The target is Csm2 from Bacillota, a small subunit of type III-A CRISPR-Cas complexes. Its binding site is a mostly helical surface with many charged and polar side chains, and the binder is a 78-residue minibinder that lays two helices against it.

Target sequence: MKTINETNYVDKAEKAIRSLRDKAEQQRKGRGELKIVTTSKIRNLLAMTADIYNQVLRCQKDSLDEKLKGRMEYLRVRFMYECGRDDKDKLVTNFVNEAQILDVLKEINGSKKNYILFSRYMEALIAFHKYYGGKD

Starting binder: QKESLEEEIDALEQALYALHQLANEVFEEGVAKIKAVSGDKEKAKAVKKEVNDKLDEIDEMEEIANRAIDEKEEELNQ

A model of the two together, with the target as the first chain:
């Protein structure tokens, strides 16, 4: 997987969250509330993956079957829809872009290891968002 | 006291799971409805608005549940 790997995904997650927060602060220019995706919303985006994750864990092979590959394409469509639904302030879009979520999802490429890595990357994003003051 | 908080957290987590499943159903139903209106732009726009309104409501319920879980977990650790 090119965008993240087993040795850098934690650092990549931290960088993405810090960059997201820095850009949101620049747009705010000290005025009003910081407009950034909530930790709760990130959790909900990860929760969309939970049923697929359980099915992936039960696979005995690293190469996932066509049914699961189809569900991963569904997941990509679902993330894109969430970006479009939050069009006004682009909070979800900004998060998805900074964390390169669509690239990571595409790079899973039917691999069990890569899906598990994606799930861990999402958990790291949530953790750093909360750590840097992402109170809901 | 501690056991009661843990039971409340578990109930909230079960509610979150149900809300996630409902959101998936809302999205899938919306896709089917848009296909059924086959290029009628005004009907498709109405379906999209209906789906987005339902997903927004589900998002709000999930946010409330997540806040309640966080608060109860904080109490549990005191």
């Amino acid at each position: 997987m090119k965008t993240i790997n087993e040795t850098n995904y934690v650092d990549k997650a931290e960088k993405a969250i810090r960059s997201l927060r820095d850009k949101a602060e620049q747009q705010r220019k000290g005025r009003g509330e910081l407009k950034i995706v909530t930790t709760s919303k990130i959790r909900n985006l990860l929760a969309m993956t939970a049923d697929i994750y359980n099915q992936v864990l039960r696979c005995q092979k690293d190469s996932l079957d066509e049914k699961l590959k189809g569900r991963m394409e569904y997941l990509r469509v679902r993330f894109m829809y969430e970006c479009g639904r939050d069009d006004k302030d682009k909070l979800v879009t900004n998060f998805v872009n900074e964390a390169q979520i669509l690239d990571v999802l595409k790079e899973i490429n039917g691999s069990k290891k890569n899906y598990i890595l994606f799930s861990r990357y999402m958990e790291a994003l949530i953790a750093f968002h909360k750590y840097y003051g992402g109170k809901d | 006291q501690k056991e009661s908080l843990e039971e409340e957290i578990d109930a909230l987590e079960q509610a979150l799971y149900a809300l996630h499943q409902l959101a998936n159903e809302v999205f899938e139903e919306g896709v089917a409805k848009i296909k059924a209106v086959s290029g009628d732009k005004e009907k498709a726009k109405a379906v999209k608005k209906e789906v987005n309104d339902k997903l927004d409501e589900i998002d709000e319920m999930e946010e409330i549940a997540n806040r309640a879980i966080d608060e109860k977990e904080e109490e549990l650790n005191q």

Every structure and outcome here is a computed prediction, with no measured affinity behind it. Each mutant alters the binder in the best design so far and is compared with that design.

## Mutant 1: position 23

Problem: Does changing alanine 23 to asparagine, in the first helix, improve predicted binding?

Solution: Yes. Ala23 only grazes the target's Arg78, while asparagine hydrogen-bonds to it. That new bond plausibly outweighs the contact lost between binder Val51 and target Tyr81. The mutation is kept.

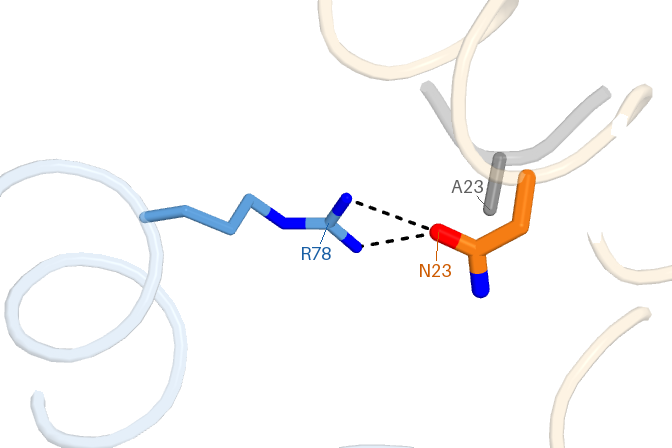
Alanine 23 to asparagine beside target Arg78, with the old side chain gray, the new one orange and the target's residues blue. Here and below, any dashes link polar atoms that lie close in one sampled model; only those that persist from model to model count as bonds in the text.

## Mutant 2: positions 23, 55 and 62

Problem: With asparagine 23 to glutamate, leucine 55 to glutamate and glutamate 62 to leucine, is predicted binding stronger or weaker?

Solution: Much weaker, and no reliable binding arrangement emerges. The original residues hydrogen-bond to the target's Arg78, rest against its Arg85 and hydrogen-bond to its Asn44, respectively. With all three changed, the blame cannot be placed, and none is kept.

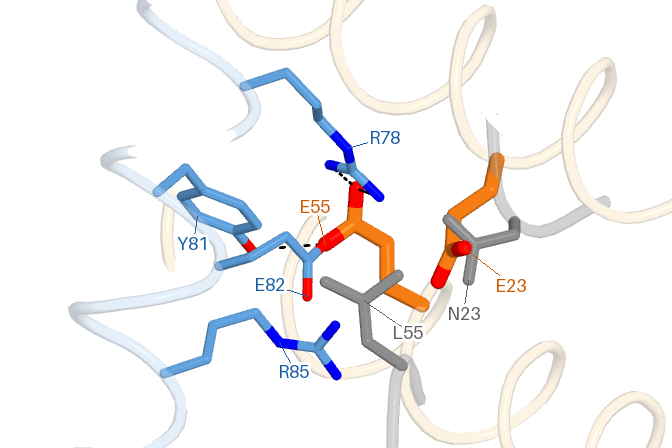
Leucine 55 to glutamate and asparagine 23 to glutamate, with target Arg78, Tyr81, Glu82 and Arg85.

## Mutant 3: position 59

Problem: Is aspartate 59 to tryptophan, in the second helix, a predicted improvement?

Solution: No, it's a step backward. Asp59 forms salt bridges with the target's Lys41 and Arg85, despite sitting near its negative Glu82. Tryptophan lies against target Lys41, Asn44, Leu45 and Glu82, but that packing apparently cannot replace the charge pairing. Asp59 stays.

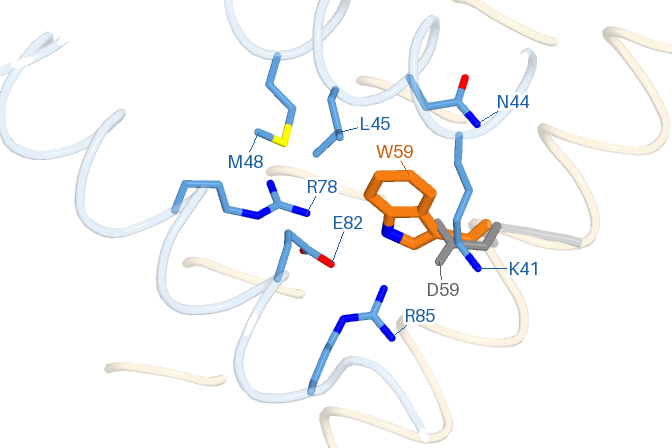
Aspartate 59 to tryptophan among target residues including Lys41, Asn44, Leu45, Glu82 and Arg85.

## Mutant 4: position 52

Problem: Does asparagine 52 to aspartate leave the binder with less predicted affinity?

Solution: No, it retains about the same. These similarly shaped side chains both hydrogen-bond to the target's Tyr81 and touch its Arg85, though aspartate packs less against the tyrosine. The added charge brings no evident benefit, so Asn52 stays.

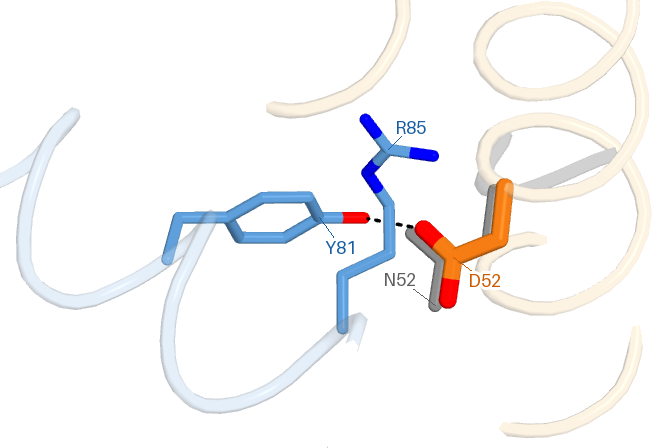
Asparagine 52 to aspartate beside target Tyr81 and Arg85.

## Mutant 5: positions 27 and 31

Problem: Do phenylalanine 27 to methionine and valine 31 to isoleucine improve predicted binding?

Solution: Yes. Phe27 covers the target's Tyr74, Arg78 and Tyr81; flexible methionine keeps the last two and adds Glu82. Val31 hardly reaches target Tyr74, whereas the larger isoleucine nestles against Tyr74, Val77, Arg78 and Tyr81.

Binder Ile34 also meets Tyr81, and the hydrogen bond to Arg78 passes from binder Asn23 to Asn24. The pair seems to cover this patch more fully, though neither earns the credit alone. Both are kept.

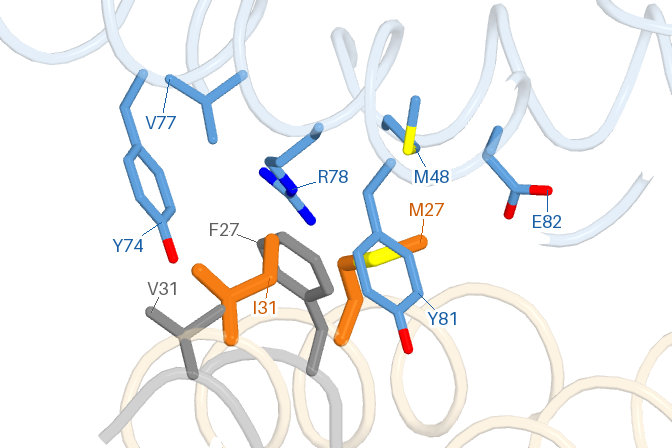
Phenylalanine 27 to methionine and valine 31 to isoleucine, with target residues including Tyr74, Val77, Arg78, Tyr81 and Glu82.

## Mutant 6: positions 52 and 55

Problem: With asparagine 52 to phenylalanine and leucine 55 to glutamate, is predicted binding stronger or weaker?

Solution: Far weaker, with no dependable placement on the target. Phenylalanine cannot make Asn52's hydrogen bond to target Tyr81, and glutamate puts a charge where Leu55 packs against target Arg85. Either could be responsible, and both are dropped.

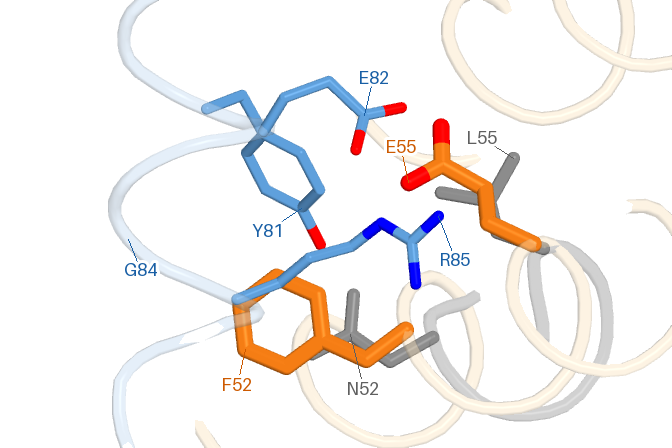
Asparagine 52 to phenylalanine and leucine 55 to glutamate, laid onto the earlier design's pose near target Tyr81, Glu82 and Arg85.

## Mutant 7: positions 66 and 70

Problem: Is asparagine 66 to serine with aspartate 70 to glycine a predicted improvement?

Solution: No, it's a long step backward. Asn66 hydrogen-bonds to the target's Ser40 and Arg43, while the shorter serine only brushes Ser40 and Asp136. Glycine loses Asp70's salt bridge to target Lys130 and may also loosen the helix. Farther away, binder Ile31 leaves target Tyr81. Neither mutation is kept.

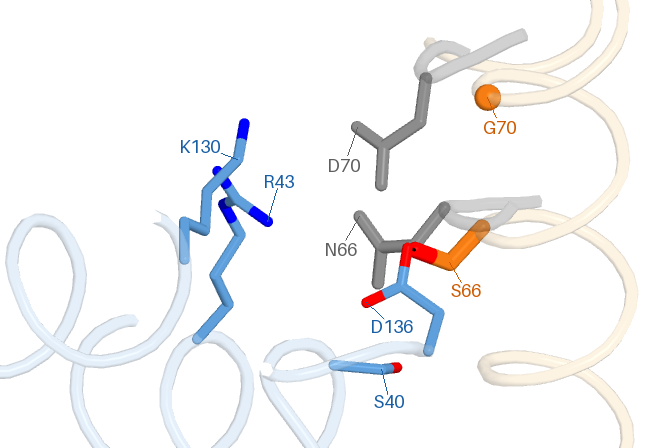
Asparagine 66 to serine and aspartate 70 to glycine, with target Ser40, Arg43, Lys130 and Asp136.

## Mutant 8: positions 27 and 52

Problem: Do methionine 27 to lysine and asparagine 52 to serine leave less predicted affinity?

Solution: Yes, much less, and the binder finds no convincing position. Lysine would bring positive charge to where Met27 lies against the target's Arg78, and serine may be too short for Asn52's bond to target Tyr81. These untested explanations could both apply. The pair is discarded.

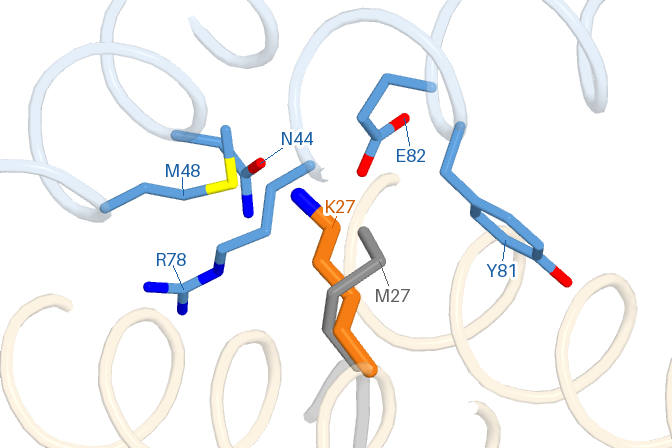
Methionine 27 to lysine, laid onto the earlier design's pose near target Arg78, Tyr81 and Glu82.

## Mutant 9: position 20

Problem: Does histidine 20 to phenylalanine, in the first helix, improve predicted binding?

Solution: No, it makes it much worse. Both rings rest on the target's Ala47, so phenylalanine gains no partner, while binder Ile31 loses touch with target Tyr81. The contacts hardly explain so large a drop. His20 stays.

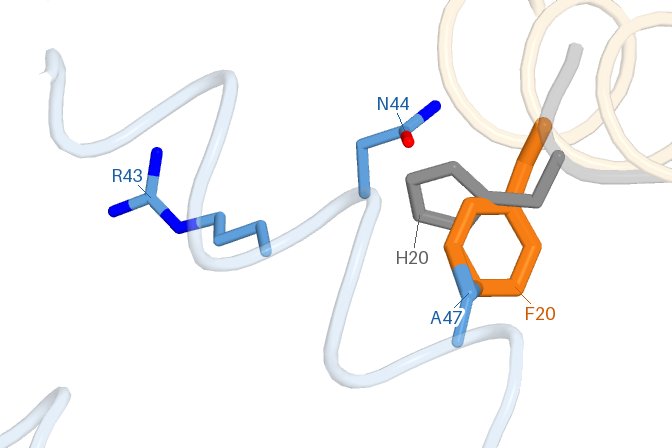
Histidine 20 to phenylalanine beside target Arg43, Asn44 and Ala47.

## Mutant 10: positions 34 and 62

Problem: With isoleucine 34 to valine and glutamate 62 to glutamine, is predicted binding stronger or weaker?

Solution: Weaker. The shorter valine loses Ile34's contact with the target's Tyr81. Glutamine merely skims target Ser40 and Asn44, where Glu62 hydrogen-bonds to Asn44. New bonds from binder His20 and Asn24 to target Asp51 apparently fail to compensate, and neither mutation is kept.

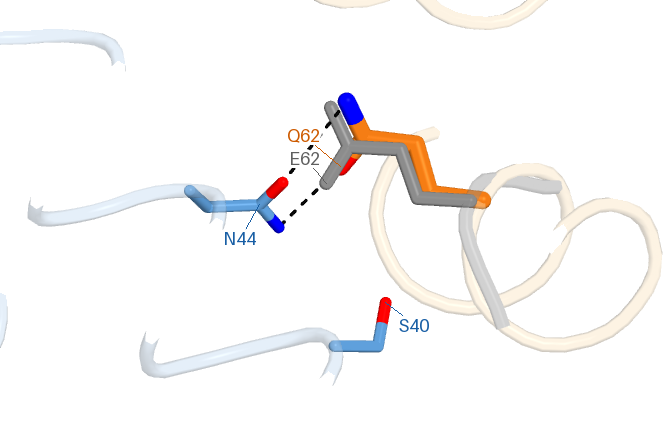
Glutamate 62 to glutamine near target Ser40 and Asn44.

## Mutant 11: position 74

Problem: Is glutamate 74 to lysine, near the end of the second helix, a predicted improvement?

Solution: No, it's on par. Neither side chain has a lasting contact with the target, which probably explains why reversing the charge matters so little. Binder Glu63 picks up a contact with target Asp136, to no clear effect. Glu74 stays.

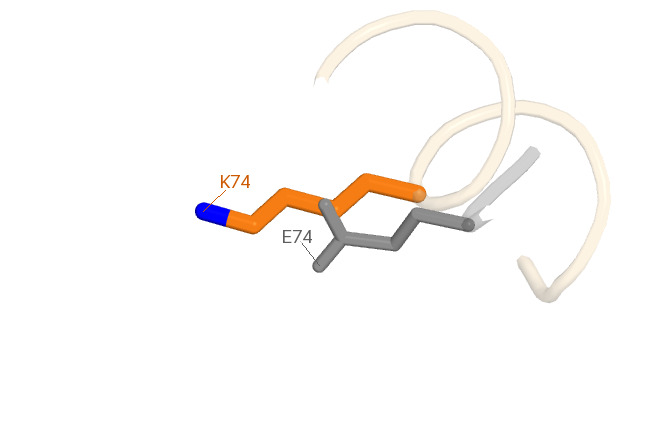
Glutamate 74 to lysine, with no target residue close enough to draw.

## Mutant 12: positions 20 and 63

Problem: Do histidine 20 to phenylalanine and glutamate 63 to aspartate leave less predicted affinity?

Solution: Yes, far less, with no trustworthy model of the complex. Before the change, His20 sits on the target's Ala47 and Glu63 hydrogen-bonds to its Thr38. Phe20 alone already fares badly in this design, and shortening residue 63 does not rescue it. Both are dropped.

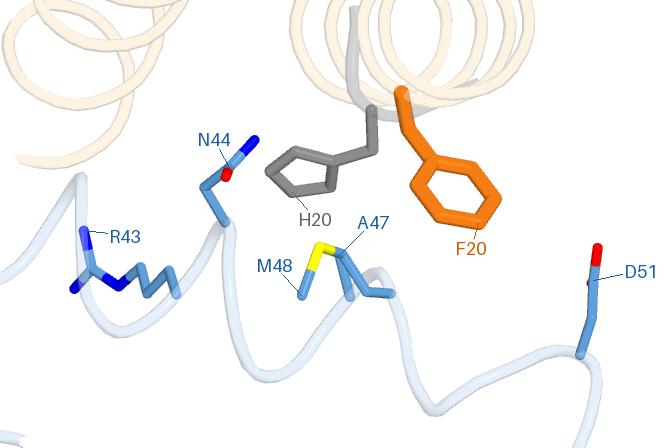
Histidine 20 to phenylalanine, with target residues including Asn44, Ala47 and Met48.

## Mutant 13: positions 24, 62 and 63

Problem: Do asparagine 24 to glutamate, glutamate 62 to alanine and glutamate 63 to aspartate improve predicted binding?

Solution: Yes. Where Asn24 hydrogen-bonds to the target's Arg78, the longer, negative glutamate lies along Arg78 and forms a salt bridge with target Arg71. Ala62 gives up the hydrogen bond to target Asn44, but Asp63 takes it over, leaving target Thr38.

Elsewhere, binder Asn23 regains its bond to Arg78, Leu55 meets target Tyr81, Ile31 leaves target Tyr74, and Asn66 trades its hydrogen bonds for packing against target Arg43. This mutant cannot divide the credit, and all three mutations are kept.

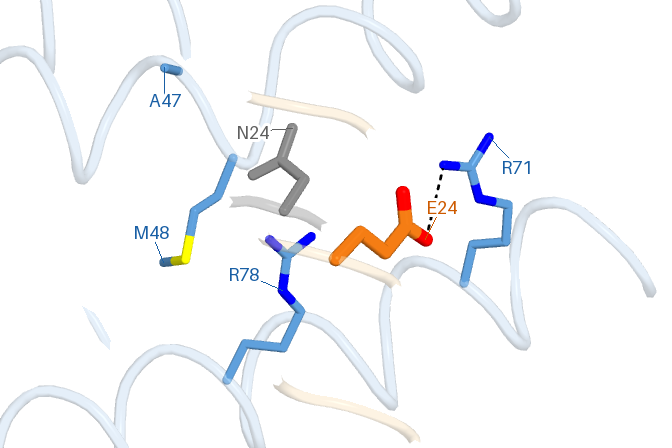
Asparagine 24 to glutamate, with target Ala47, Met48, Arg71 and Arg78.

## Mutant 14: position 24

Problem: With glutamate 24 to asparagine, is predicted binding stronger or weaker?

Solution: Much weaker. Asparagine still touches the target's Arg78, but the salt bridge to its Arg71 disappears. Binder Asn23, Met27 and Asn66 also lose contacts with target Arg78, Tyr81 and Arg43, respectively. This single reversal isolates Glu24 and suggests that its charge and reach steady the wider interface. It stays.

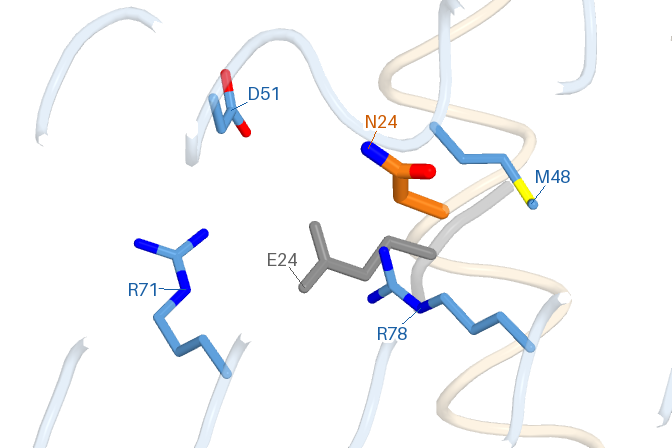
Glutamate 24 to asparagine, with target Met48, Asp51, Arg71 and Arg78.

## Mutant 15: position 56

Problem: Is aspartate 56 to glutamine, in the second helix, a predicted improvement?

Solution: No, it's a major setback. Neutral glutamine cannot keep Asp56's salt bridge to the target's Arg85. The binder settles into a different position, with Gln56 just grazing target Arg120. The bridge probably helps set the binder's orientation, and Asp56 stays.

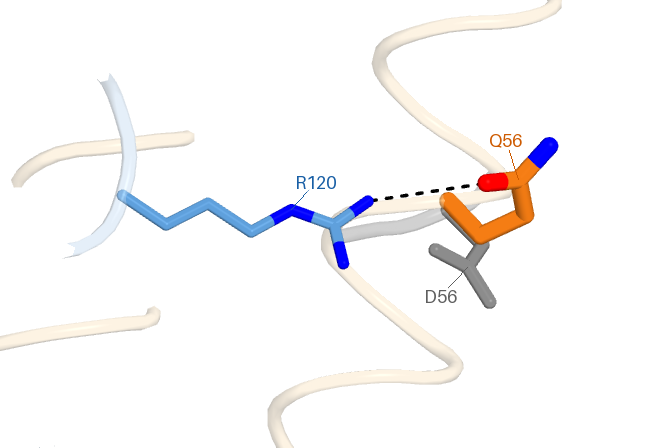
Aspartate 56 to glutamine near target Arg120, with the old binder laid onto the new pose.

## Mutant 16: position 48

Problem: Does lysine 48 to arginine leave less predicted affinity?

Solution: No, it retains about the same. Both long, positive side chains make only glancing contact with the target's Tyr81, so the swap changes little at the interface. Lys48 stays.

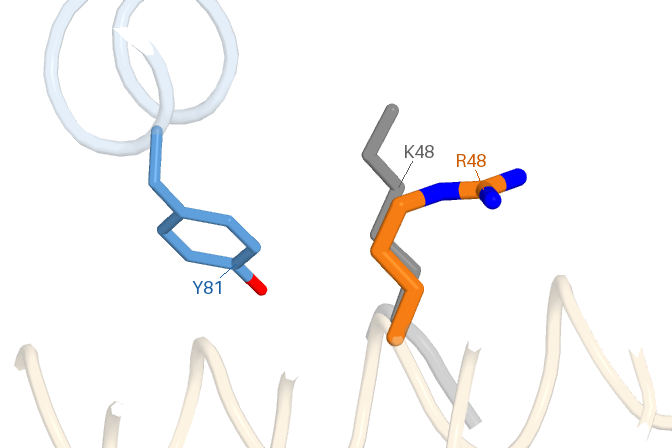
Lysine 48 to arginine near target Tyr81.

## Mutant 17: position 20

Problem: Does histidine 20 to phenylalanine improve predicted binding in the current design?

Solution: Yes. His20 touches only the target's Ala47, but phenylalanine now spreads across Asn44, Ala47 and Met48. Binder Tyr17 also joins in, packing against target Ala50 and Asp51 and hydrogen-bonding to the latter. The mutation is kept.

Why the reversal from mutants 9 and 12? Both lack Glu24 and Ala62. Perhaps the small alanine frees room near target Asn44, or Glu24 seats the helix differently; the mutants do not distinguish these ideas.

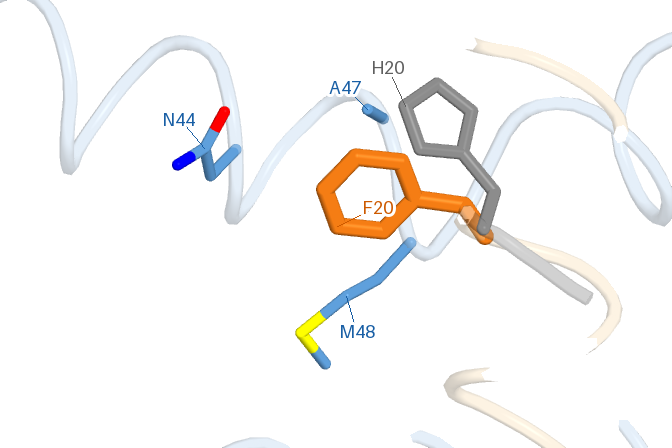
Histidine 20 to phenylalanine with target Asn44, Ala47 and Met48.

## What the predictions favor

Mutant 17 is the best design overall, with a confidently modelled interface and much stronger predicted binding than the start. It carries Phe20, Asn23, Glu24, Met27, Ile31, Ala62 and Asp63.

Final binder: QKESLEEEIDALEQALYALFQLNEEVMEEGIAKIKAVSGDKEKAKAVKKEVNDKLDEIDEMADIANRAIDEKEEELNQ

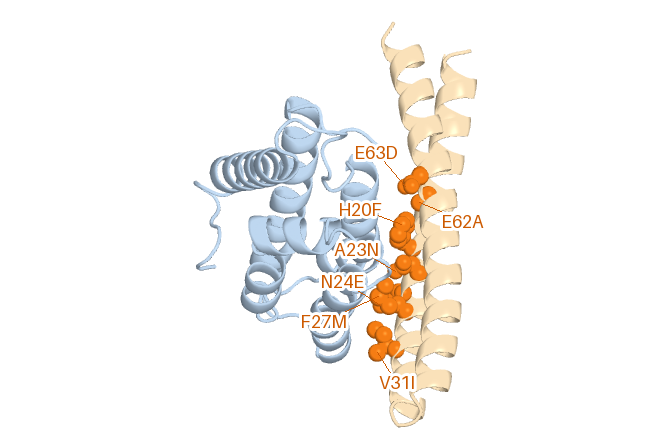
The final complex, with the target pale blue, the binder pale orange and side chains that differ from the start as orange spheres.

The predictions favor acidic side chains facing the target's positive ones. Binder Glu24 pairs with Arg71 and Arg78, Asp56 with Arg85, and Asp59 with Lys41 and Arg85. Replacing any one with the neutral residue tried weakens predicted binding. Binder Asp70 adds a bridge to target Arg43.

Around the target's Tyr74, Arg78 and Tyr81, the models favor nonpolar packing from binder Met27, Ile31, Ile34 and Leu55. Compact polar residues supply the hydrogen bonds: Asn23 to target Arg78, Asn52 to target Tyr81 and Asp63 to target Asn44. Phenylalanine suits binder position 20, but only in the design that also has Glu24, Ala62 and Asp63.

The predictions argue against trading salt bridges for bulk. They also caution against charge at binder positions 27 and 55, phenylalanine or serine at 52, and trimming 34, 66 or 70, although those changes appear only in combinations. The swaps at binder positions 48 and 74, on or beyond the rim of the interface, make little predicted difference.